# Mutating a nanobody against a Bacteroidota CIII-like domain

The target is a Bacteroidota protein containing an erythromycin biosynthesis protein CIII-like C-terminal domain, and the sequence used may cover only one domain.

Target sequence: MPRADIYITNGGYGGTLLAIQHGLPMVAAGINEGKNEICARIGYFKLGIDLKTEKPTPQKIRMAVKNIFSNPEYKKNVEKLRNQFRQYNTNKLAADHILNLVEK

The site considered here comprises the target's N-terminal loop, the strand that follows it and a neighboring helix. The binder is a 124-residue nanobody.

Starting binder: QVQLVESGGGLVQAGDSLRLACAASGIISSIKSVGWFRQAPGKEREYIARIYLSIGMTYYADSVKGRYTISRDNAKNTAYLQMNSLKPEDTANYYCAADTRDRIGRGGFPDDYWGQGTQVTVSS

Structure prediction before any mutation:
């Protein structure tokens, strides 16, 4: 049975990297200190759902979790990225991959 | 630094109810979810329930779904496991555990903090 874990992140680099390394789709909620850029890319590349807020309500988090669990695309996308990281030093490439996914 | 203490275990008859408590102390603001596990003699530890404190979402294993209810009392920093319609198969040492990571899952976690356990014995 596939593990169905979801990571909740504020868009920090370390937490986002950890989630990808473990193949975890994300619920992202962060604005400050450049975190909105990472969160926006999480949403755009369907690695998870970007709630576009620093302070998500419990209801918004629950809805995002349900949506991710019902859509296998999120897990599939994160696992693809995890596999790419395994080819290289993940610390060096994690933010670059997220920010510089040129082909999509 | 989180300490967890279970209470409420005991000897009951099949069909009875029992409520377990998991009281937390220390740096309790770091706790994101509280899970319950049980281990019967000679068996692997079984993950049975979890509550996510910030969002109120719950999980139950199929073995207990419909019979057990997990809840919490924020004022007392305590999670509860209400166990109804108890069966001899529910006999086990029950542990609560706390996870400090911001994650949601339908399987068990390697939790960060564990209680010492409380024994529940259900006689037929």
């Amino acid at each position: 049975m596939p593990r169905a874990d979801i990571y909740i992140t504020n868009g920090g680099y370390g937490g986002t990297l950890l989630a990808i390394q473990h193949g975890l789709p994300m619920v992202a909620a962060g604005i400050n200190e450049g975190k909105n850029e990472i969160c926006a890319r999480i949403g755009y590349f369907k690695l998870g759902i970007d709630l576009k807020t620093e302070k998500p309500t419990p209801q918004k988090i629950r809805m995002a979790v349900k949506n991710i669990f019902s859509n296998p695309e999120y897990k599939k996308n994160v696992e693809k990225l995890r596999n790419q990281f395994r080819q290289y030093n993940t610390n060096k490439l994690a933010a670059d991959h997220i920010l510089n996914l040129v082909e999509k | 630094q989180v300490q967890l203490v279970e209470s409420g275990g005991g000897l009951v008859q099949a069909g009875d109810s029992l409520r377990l408590a998991c009281a937390a102390s220390g740096i309790i603001s770091s706790i994101k979810s509280v899970g319950w596990f049980r281990q019967a003699p000679g068996k692997e530890r079984e993950y049975i329930a979890r509550i996510y404190l910030s969002i109120g979402m719950t999980y139950y294993a199929d073995s207990v779904k419909g019979r057990y209810t997990i809840s919490r009392d924020n004022a007392k920093n305590t999670a509860y496991l209400q166990m109804n319609s108890l069966k001899p198969e529910d006999t086990a040492n029950y542990y609560c555990a706390a996870d400090t990571r911001d994650r949601i899952g339908r399987g068990g976690f390697p939790d960060d903090y564990w209680g010492q356990g409380t024994q529940v014995t259900v006689s037929s």

Numbering runs sequentially along each chain and follows no antibody scheme. All mutations are in the binder. Every structure and outcome here comes from computation, with no laboratory measurement behind it. Each candidate is built from, and compared with, the baseline, meaning the best design so far.

## Candidate 1

Problem: Suppose R103Q/R106Y is introduced into the binder's CDR3 loop. What happens to binding?

Solution: It is predicted to weaken. Two positive charges give way to neutral side chains, but neither version docks reliably, so contacts cannot explain the decline. The starting design remains the baseline.

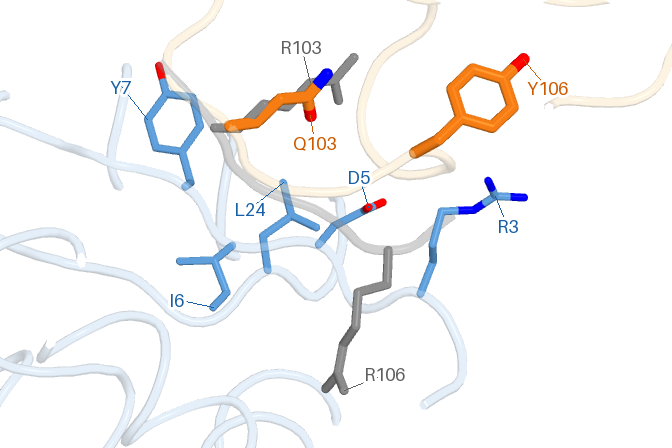
R103Q/R106Y with the old binder overlaid on the new pose, showing old side chains in gray, new ones in orange and target Arg3, Asp5, Ile6, Tyr7 and Leu24 in blue. Throughout, dashed lines are the polar contacts of just the one model drawn; the discussion ignores those that don't recur across predictions.

## Candidate 2

Problem: Is F109R, in CDR3, tolerated without loss of affinity?

Solution: No, predicted affinity falls. An aromatic ring becomes a flexible, charged side chain. The binder's placement is uncertain both before and after, which leaves the cause open.

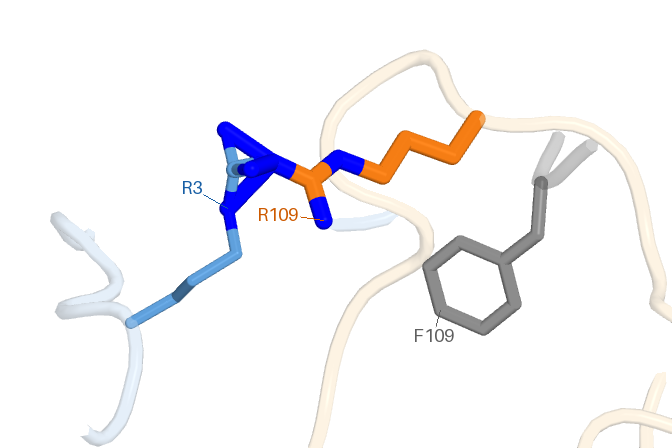
F109R beside target Arg3.

## Candidate 3

Problem: Does the I104L variant lose affinity for the target?

Solution: Yes, it is predicted to. Leucine keeps the size and hydrophobicity of this CDR3 residue while moving its branch point. Shape may matter, but there is no dependable complex to show how.

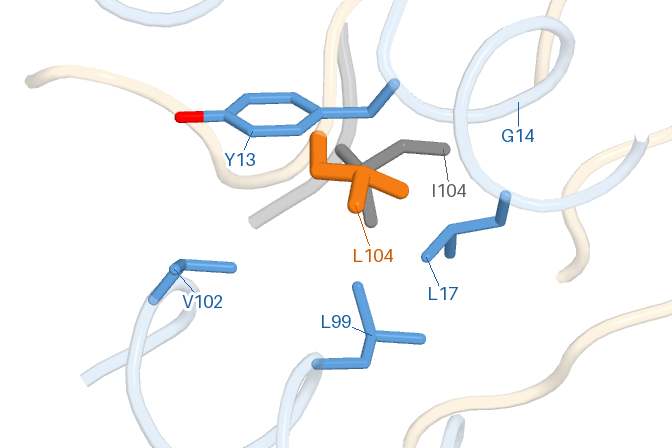
I104L with target Tyr13, Gly14, Leu17, Leu99 and Val102, the old binder overlaid on the new pose.

## Candidate 4

Problem: What is your verdict on R103L: a help, a hindrance or neither for binding?

Solution: A predicted help. The binder has no settled placement with Arg103, whereas Leu103 rests against Tyr7 on the target's strand. A nonpolar side chain plausibly suits that aromatic surface better than a long, charged one. R103L enters the baseline.

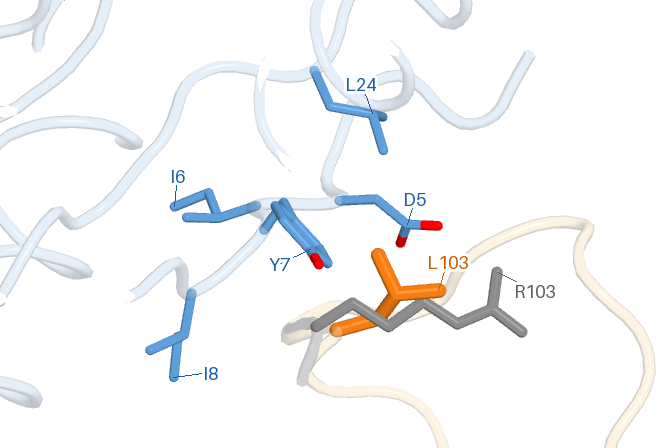
R103L among target Asp5, Ile6, Tyr7, Ile8 and Leu24.

## Candidate 5

Problem: Is G105E expected to enhance or reduce affinity?

Solution: It is expected to reduce it sharply. Gly105 of CDR3 just grazes target Ala4, Asp5 and Phe69, and with glutamate the binder no longer docks convincingly. The new side chain may crowd this spot, and its charge may repel target Asp5.

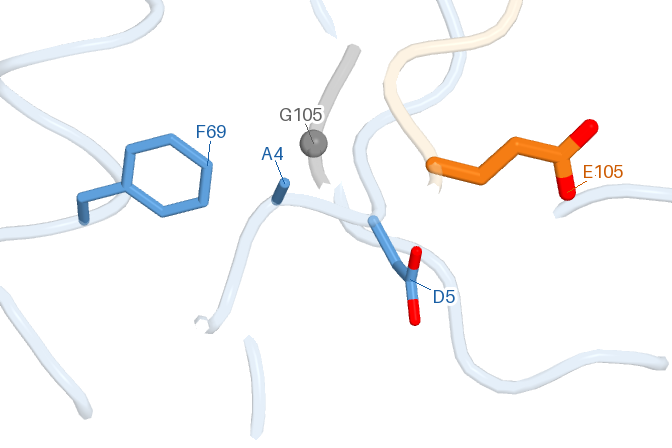
G105E near target Ala4, Asp5 and Phe69.

## Candidate 6

Problem: Suppose CDR3 receives P110D. How does binding respond?

Solution: It is predicted to improve. Binder Pro110 has no consistent target contact, and Asp110 only brushes target Pro2. The gains lie elsewhere: binder Leu103 adds packing against target Met1 and Ala4, and binder Ile104 gains a main-chain hydrogen bond with target Asp5. Removing proline's rigid ring may let the loop settle more closely. P110D is carried forward.

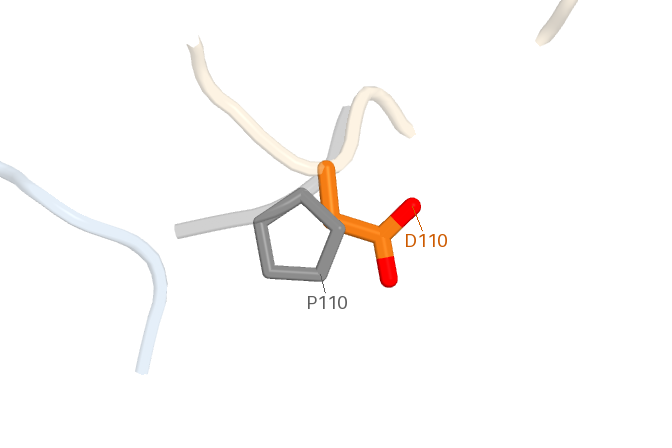
P110D, with no target residue near enough to draw.

## Candidate 7

Problem: Can the binder take I104M without losing affinity?

Solution: No, the predicted loss is large. Binder Ile104 pairs its backbone with those of target Asp5 and Ile6, while nestling against target Ile6, Ile8, Val65 and Phe69. With methionine, no reliable complex emerges. Both residues are hydrophobic, so this patch between strand and helix seems to prefer isoleucine's compact, branched shape.

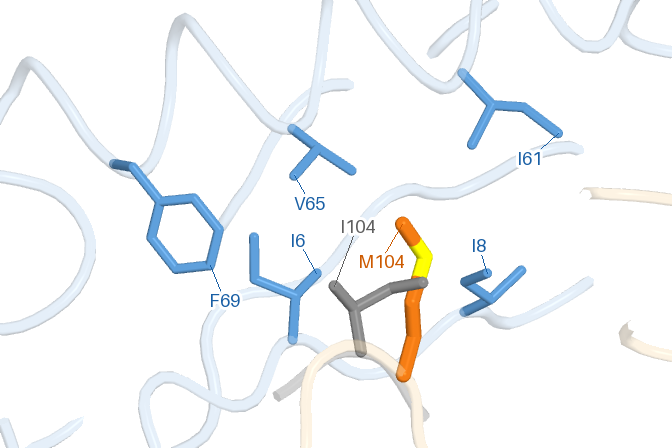
I104M with target Ile6, Ile8, Ile61, Val65 and Phe69.

## Candidate 8

Problem: Does the I104E variant lose affinity?

Solution: Yes, computed affinity drops steeply. The binder's placement becomes uncertain once its Ile104 is gone. Keeping the old arrangement would probably bury a carboxylate among target Ile6, Ile8, Val65 and Phe69, which cannot replace the water that a charged group gives up.

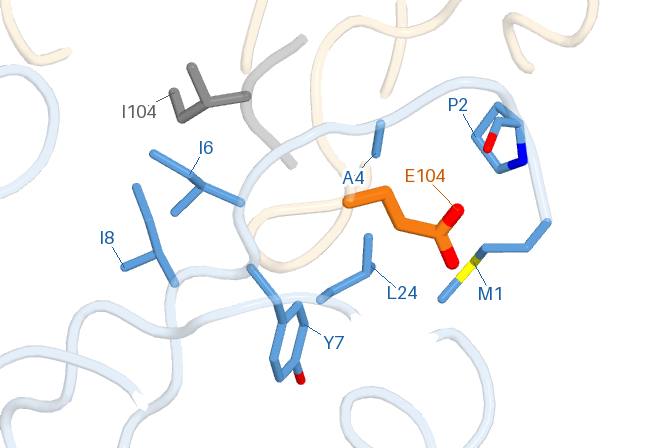
I104E overlaid on the earlier pose, with target residues including Ala4, Ile6, Tyr7 and Ile8.

## Candidate 9

Problem: Would you call D102Y/I104M a help, a hindrance or neither?

Solution: A major hindrance to predicted binding. Asp102 of CDR3 lies against target Ile8, and their backbones are hydrogen-bonded. The variant changes both this residue and the binder's well-packed Ile104, and it finds no trustworthy placement. Since I104M is very damaging alone, the tyrosine's own effect is unknown.

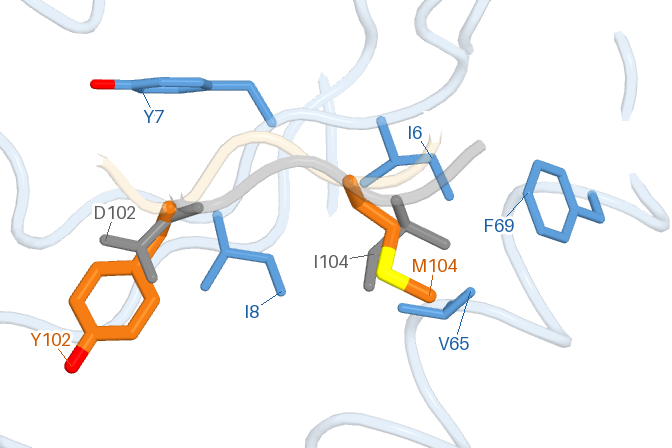
D102Y/I104M with target Ile6, Tyr7, Ile8, Val65 and Phe69.

## Candidate 10

Problem: Should R101G/L103R be expected to raise or lower affinity?

Solution: It is expected to lower it greatly. In the baseline's CDR3, Arg101 leans on target Pro2, and Leu103 touches target Met1, Pro2, Ala4 and Tyr7. The variant cannot be placed with confidence. Undoing R103L is a plausible cause, though glycine also removes a contacting side chain and may loosen the loop.

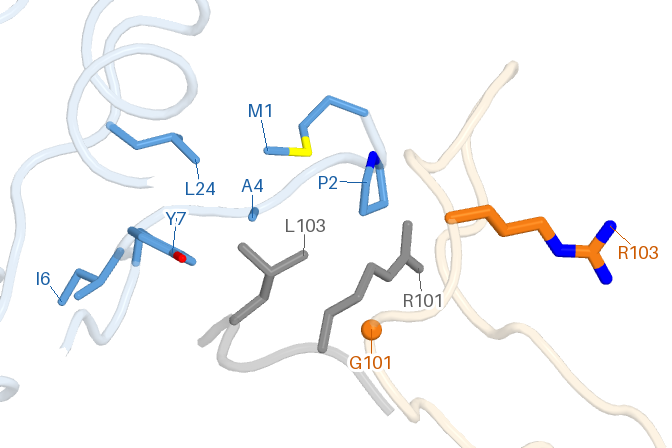
R101G/L103R overlaid on the earlier pose, with target Met1, Pro2, Ala4, Ile6, Tyr7 and Leu24.

## Candidate 11

Problem: Suppose D102I is made alone. What becomes of binding?

Solution: It is predicted to weaken severely. Binder Asp102 has packing and a backbone hydrogen bond with target Ile8, while the isoleucine variant has no well-defined docking. A hydrophobic neighbor does not automatically call for a hydrophobic residue. Aspartate may support the loop's shape, although the contacts do not establish this.

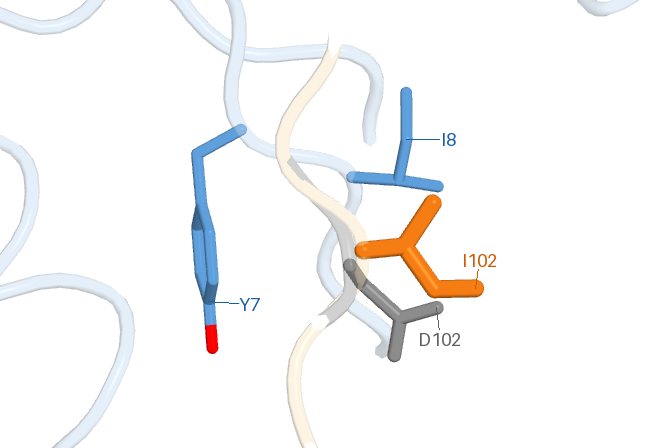
D102I beside target Tyr7 and Ile8.

## Candidate 12

Problem: Is I55V/R106I tolerated with affinity intact?

Solution: No, much of the modelled affinity is lost. Ile55 of CDR2 sits against Pro58 and Ile61 on the target's helix, and its backbone hydrogen-bonds to target Arg62. Binder Arg106 makes a salt bridge and a backbone hydrogen bond with target Asp5 and lies against target Phe69.

The variant's placement is unreliable. Valine shortens one side chain and isoleucine removes the other's charge, so either mutation could be responsible.

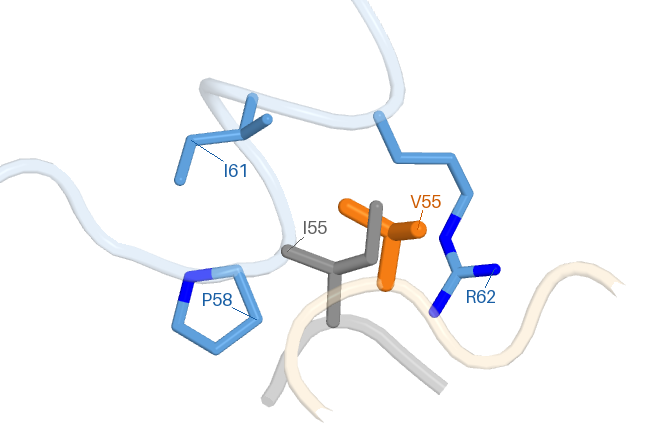
I55V with target Pro58, Ile61 and Arg62.

## Candidate 13

Problem: Does the G105S/F109I variant give up affinity?

Solution: No, it gains predicted affinity. Binder Gly105 only skims target Arg3, Ala4 and Asp5, whereas Ser105 hydrogen-bonds to the backbone of that arginine. Binder Phe109 contacts target Pro2 and Ala4, while Ile109 shifts to target Arg3. Met57 of CDR2 also picks up packing against target Lys66.

Small, neutral serine may fit where glutamate does not, but the credit cannot be divided between the two mutations. Both join the baseline.

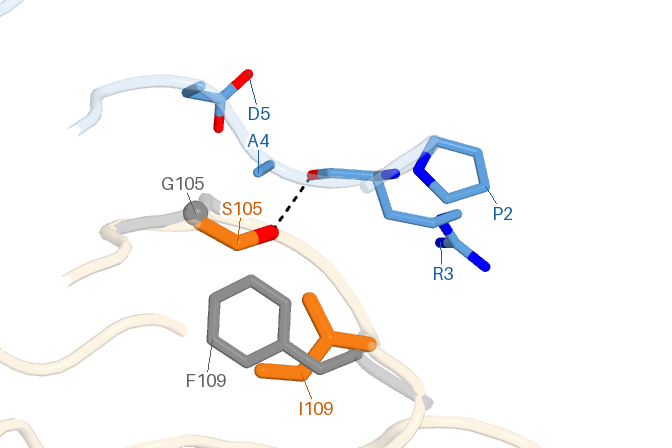
G105S/F109I with target Pro2, Arg3, Ala4 and Asp5.

## Candidate 14

Problem: How do you judge I55L/L103I: help, hindrance or neither?

Solution: A help, by prediction. Binder Leu55 keeps isoleucine's packing with target Pro58 and Ile61 and its backbone hydrogen bond to target Arg62. Binder Ile103 retains target Ala4 but drops leucine's contacts with target Met1 and Tyr7, and binder Met57 leaves target Lys66. These contacts do not explain the improvement. Both mutations are kept.

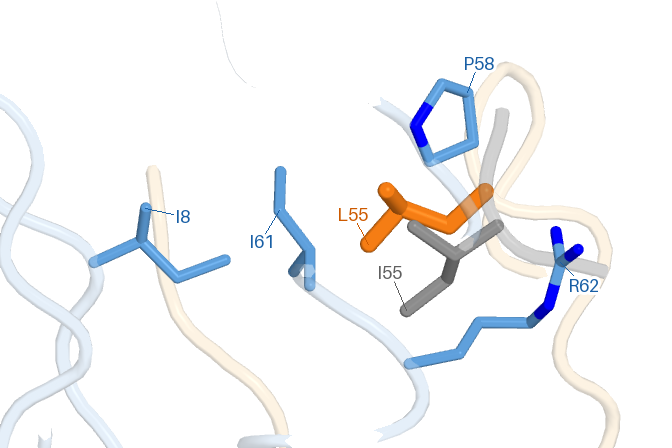
I55L with target Ile8, Pro58, Ile61 and Arg62.

## Candidate 15

Problem: Is D102V/I103F expected to be affinity-enhancing or affinity-reducing?

Solution: It is expected to be strongly reducing. Binder Val102 preserves aspartate's backbone bond and packing with target Ile8. Binder Phe103 reaches beyond target Ala4 to Tyr7 and Leu24, and binder Ile109 gains contact with that alanine.

In CDR2, however, Leu55 loses target Pro58 and Met57 loses target Val65. The altered CDR3 may draw CDR2 away from the helix, though neither mutation can be singled out.

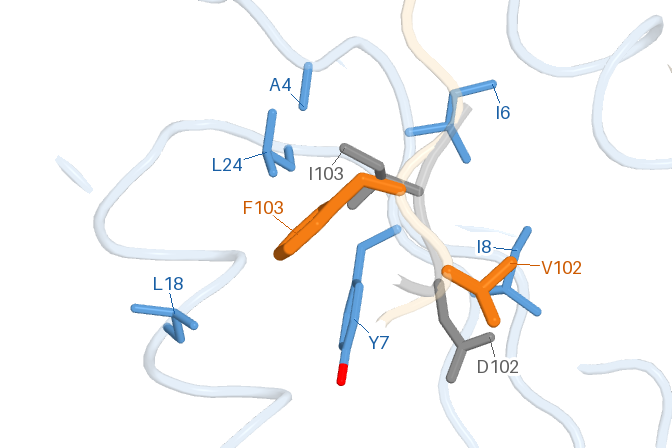
D102V/I103F with target Ala4, Ile6, Tyr7, Ile8, Leu18 and Leu24.

## Candidate 16

Problem: Suppose I28T is introduced into CDR1. What happens to binding?

Solution: Little change is predicted. Neither isoleucine nor the smaller, more polar threonine makes lasting contact with the target, which probably explains the indifference. The baseline keeps Ile28.

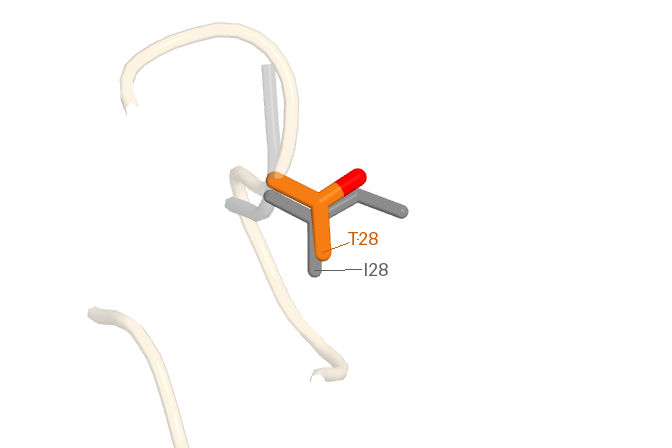
I28T, with no target residue within drawing distance.

## Candidate 17

Problem: Is G107R, in CDR3, accepted at no cost in affinity?

Solution: No, predicted affinity declines. Binder Gly107 makes only glancing contact with target Asp5. Arg107 forms a salt bridge to that aspartate, but neighboring Arg106 loses its own, so one bridge seems merely to displace another. New packing between binder Ile109 and target Arg3 does not rescue the variant, which may also miss glycine's flexibility.

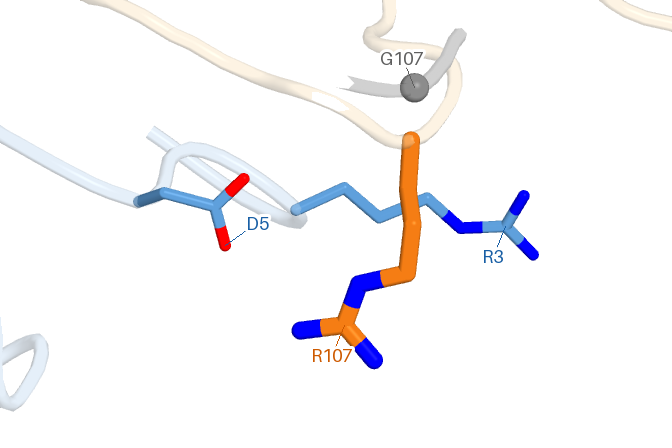
G107R near target Arg3 and Asp5.

## Candidate 18

Problem: Does the I104K variant lose affinity for the target?

Solution: Yes, a heavy loss is predicted. The close fit of binder Ile104 against target Ile6, Ile8, Val65 and Phe69 gives way to an uncertain placement. Together with the glutamate result, this suggests that the patch disfavors charge of either sign.

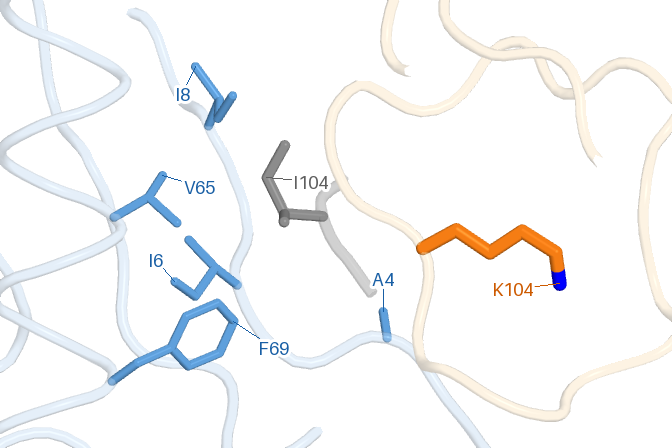
I104K overlaid on the earlier pose, with target Ala4, Ile6, Ile8, Val65 and Phe69.

## What the target wants from a binder

The best design is candidate 14, which differs from the start by I55L/R103I/G105S/F109I/P110D. Its predicted binding is far better than the starting design's, and its interface is modelled with confidence.

Final binder: QVQLVESGGGLVQAGDSLRLACAASGIISSIKSVGWFRQAPGKEREYIARIYLSLGMTYYADSVKGRYTISRDNAKNTAYLQMNSLKPEDTANYYCAADTRDIISRGGIDDDYWGQGTQVTVSS

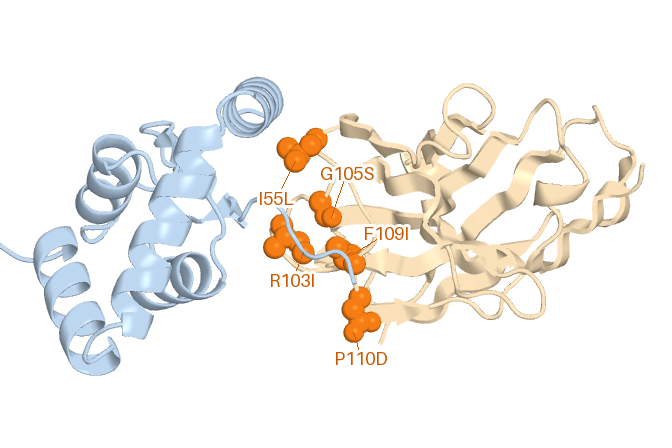
The whole final complex, with the target in pale blue, the binder in pale orange and side chains that differ from the start as orange spheres.

The predictions favor a CDR3 that runs along the target's N-terminal loop and strand, with binder Asp102 and Ile104 pairing backbone to backbone with it. Ile104 also reaches the hydrophobic patch of target Ile6, Ile8, Val65 and Phe69, and no replacement tried matches it. Between them, binder position 103 does best with a medium-sized aliphatic side chain near target Ala4.

Further along CDR3, the favored design has a small hydrogen-bonding Ser105 for the backbone of target Arg3, and a positive Arg106 for target Asp5. Aspartate is preferred to proline at binder position 110, apparently through an indirect effect. In CDR2, hydrophobic Leu55 and Met57 cover the target's helix at Pro58, Ile61, Arg62 and Val65.

In the binder, the predictions argue against charge or methionine at 104, isoleucine at 102, arginine at 103, glutamate at 105 and a competing arginine at 107. They also disfavor extra CDR3 packing that comes at the expense of CDR2's hold on the helix.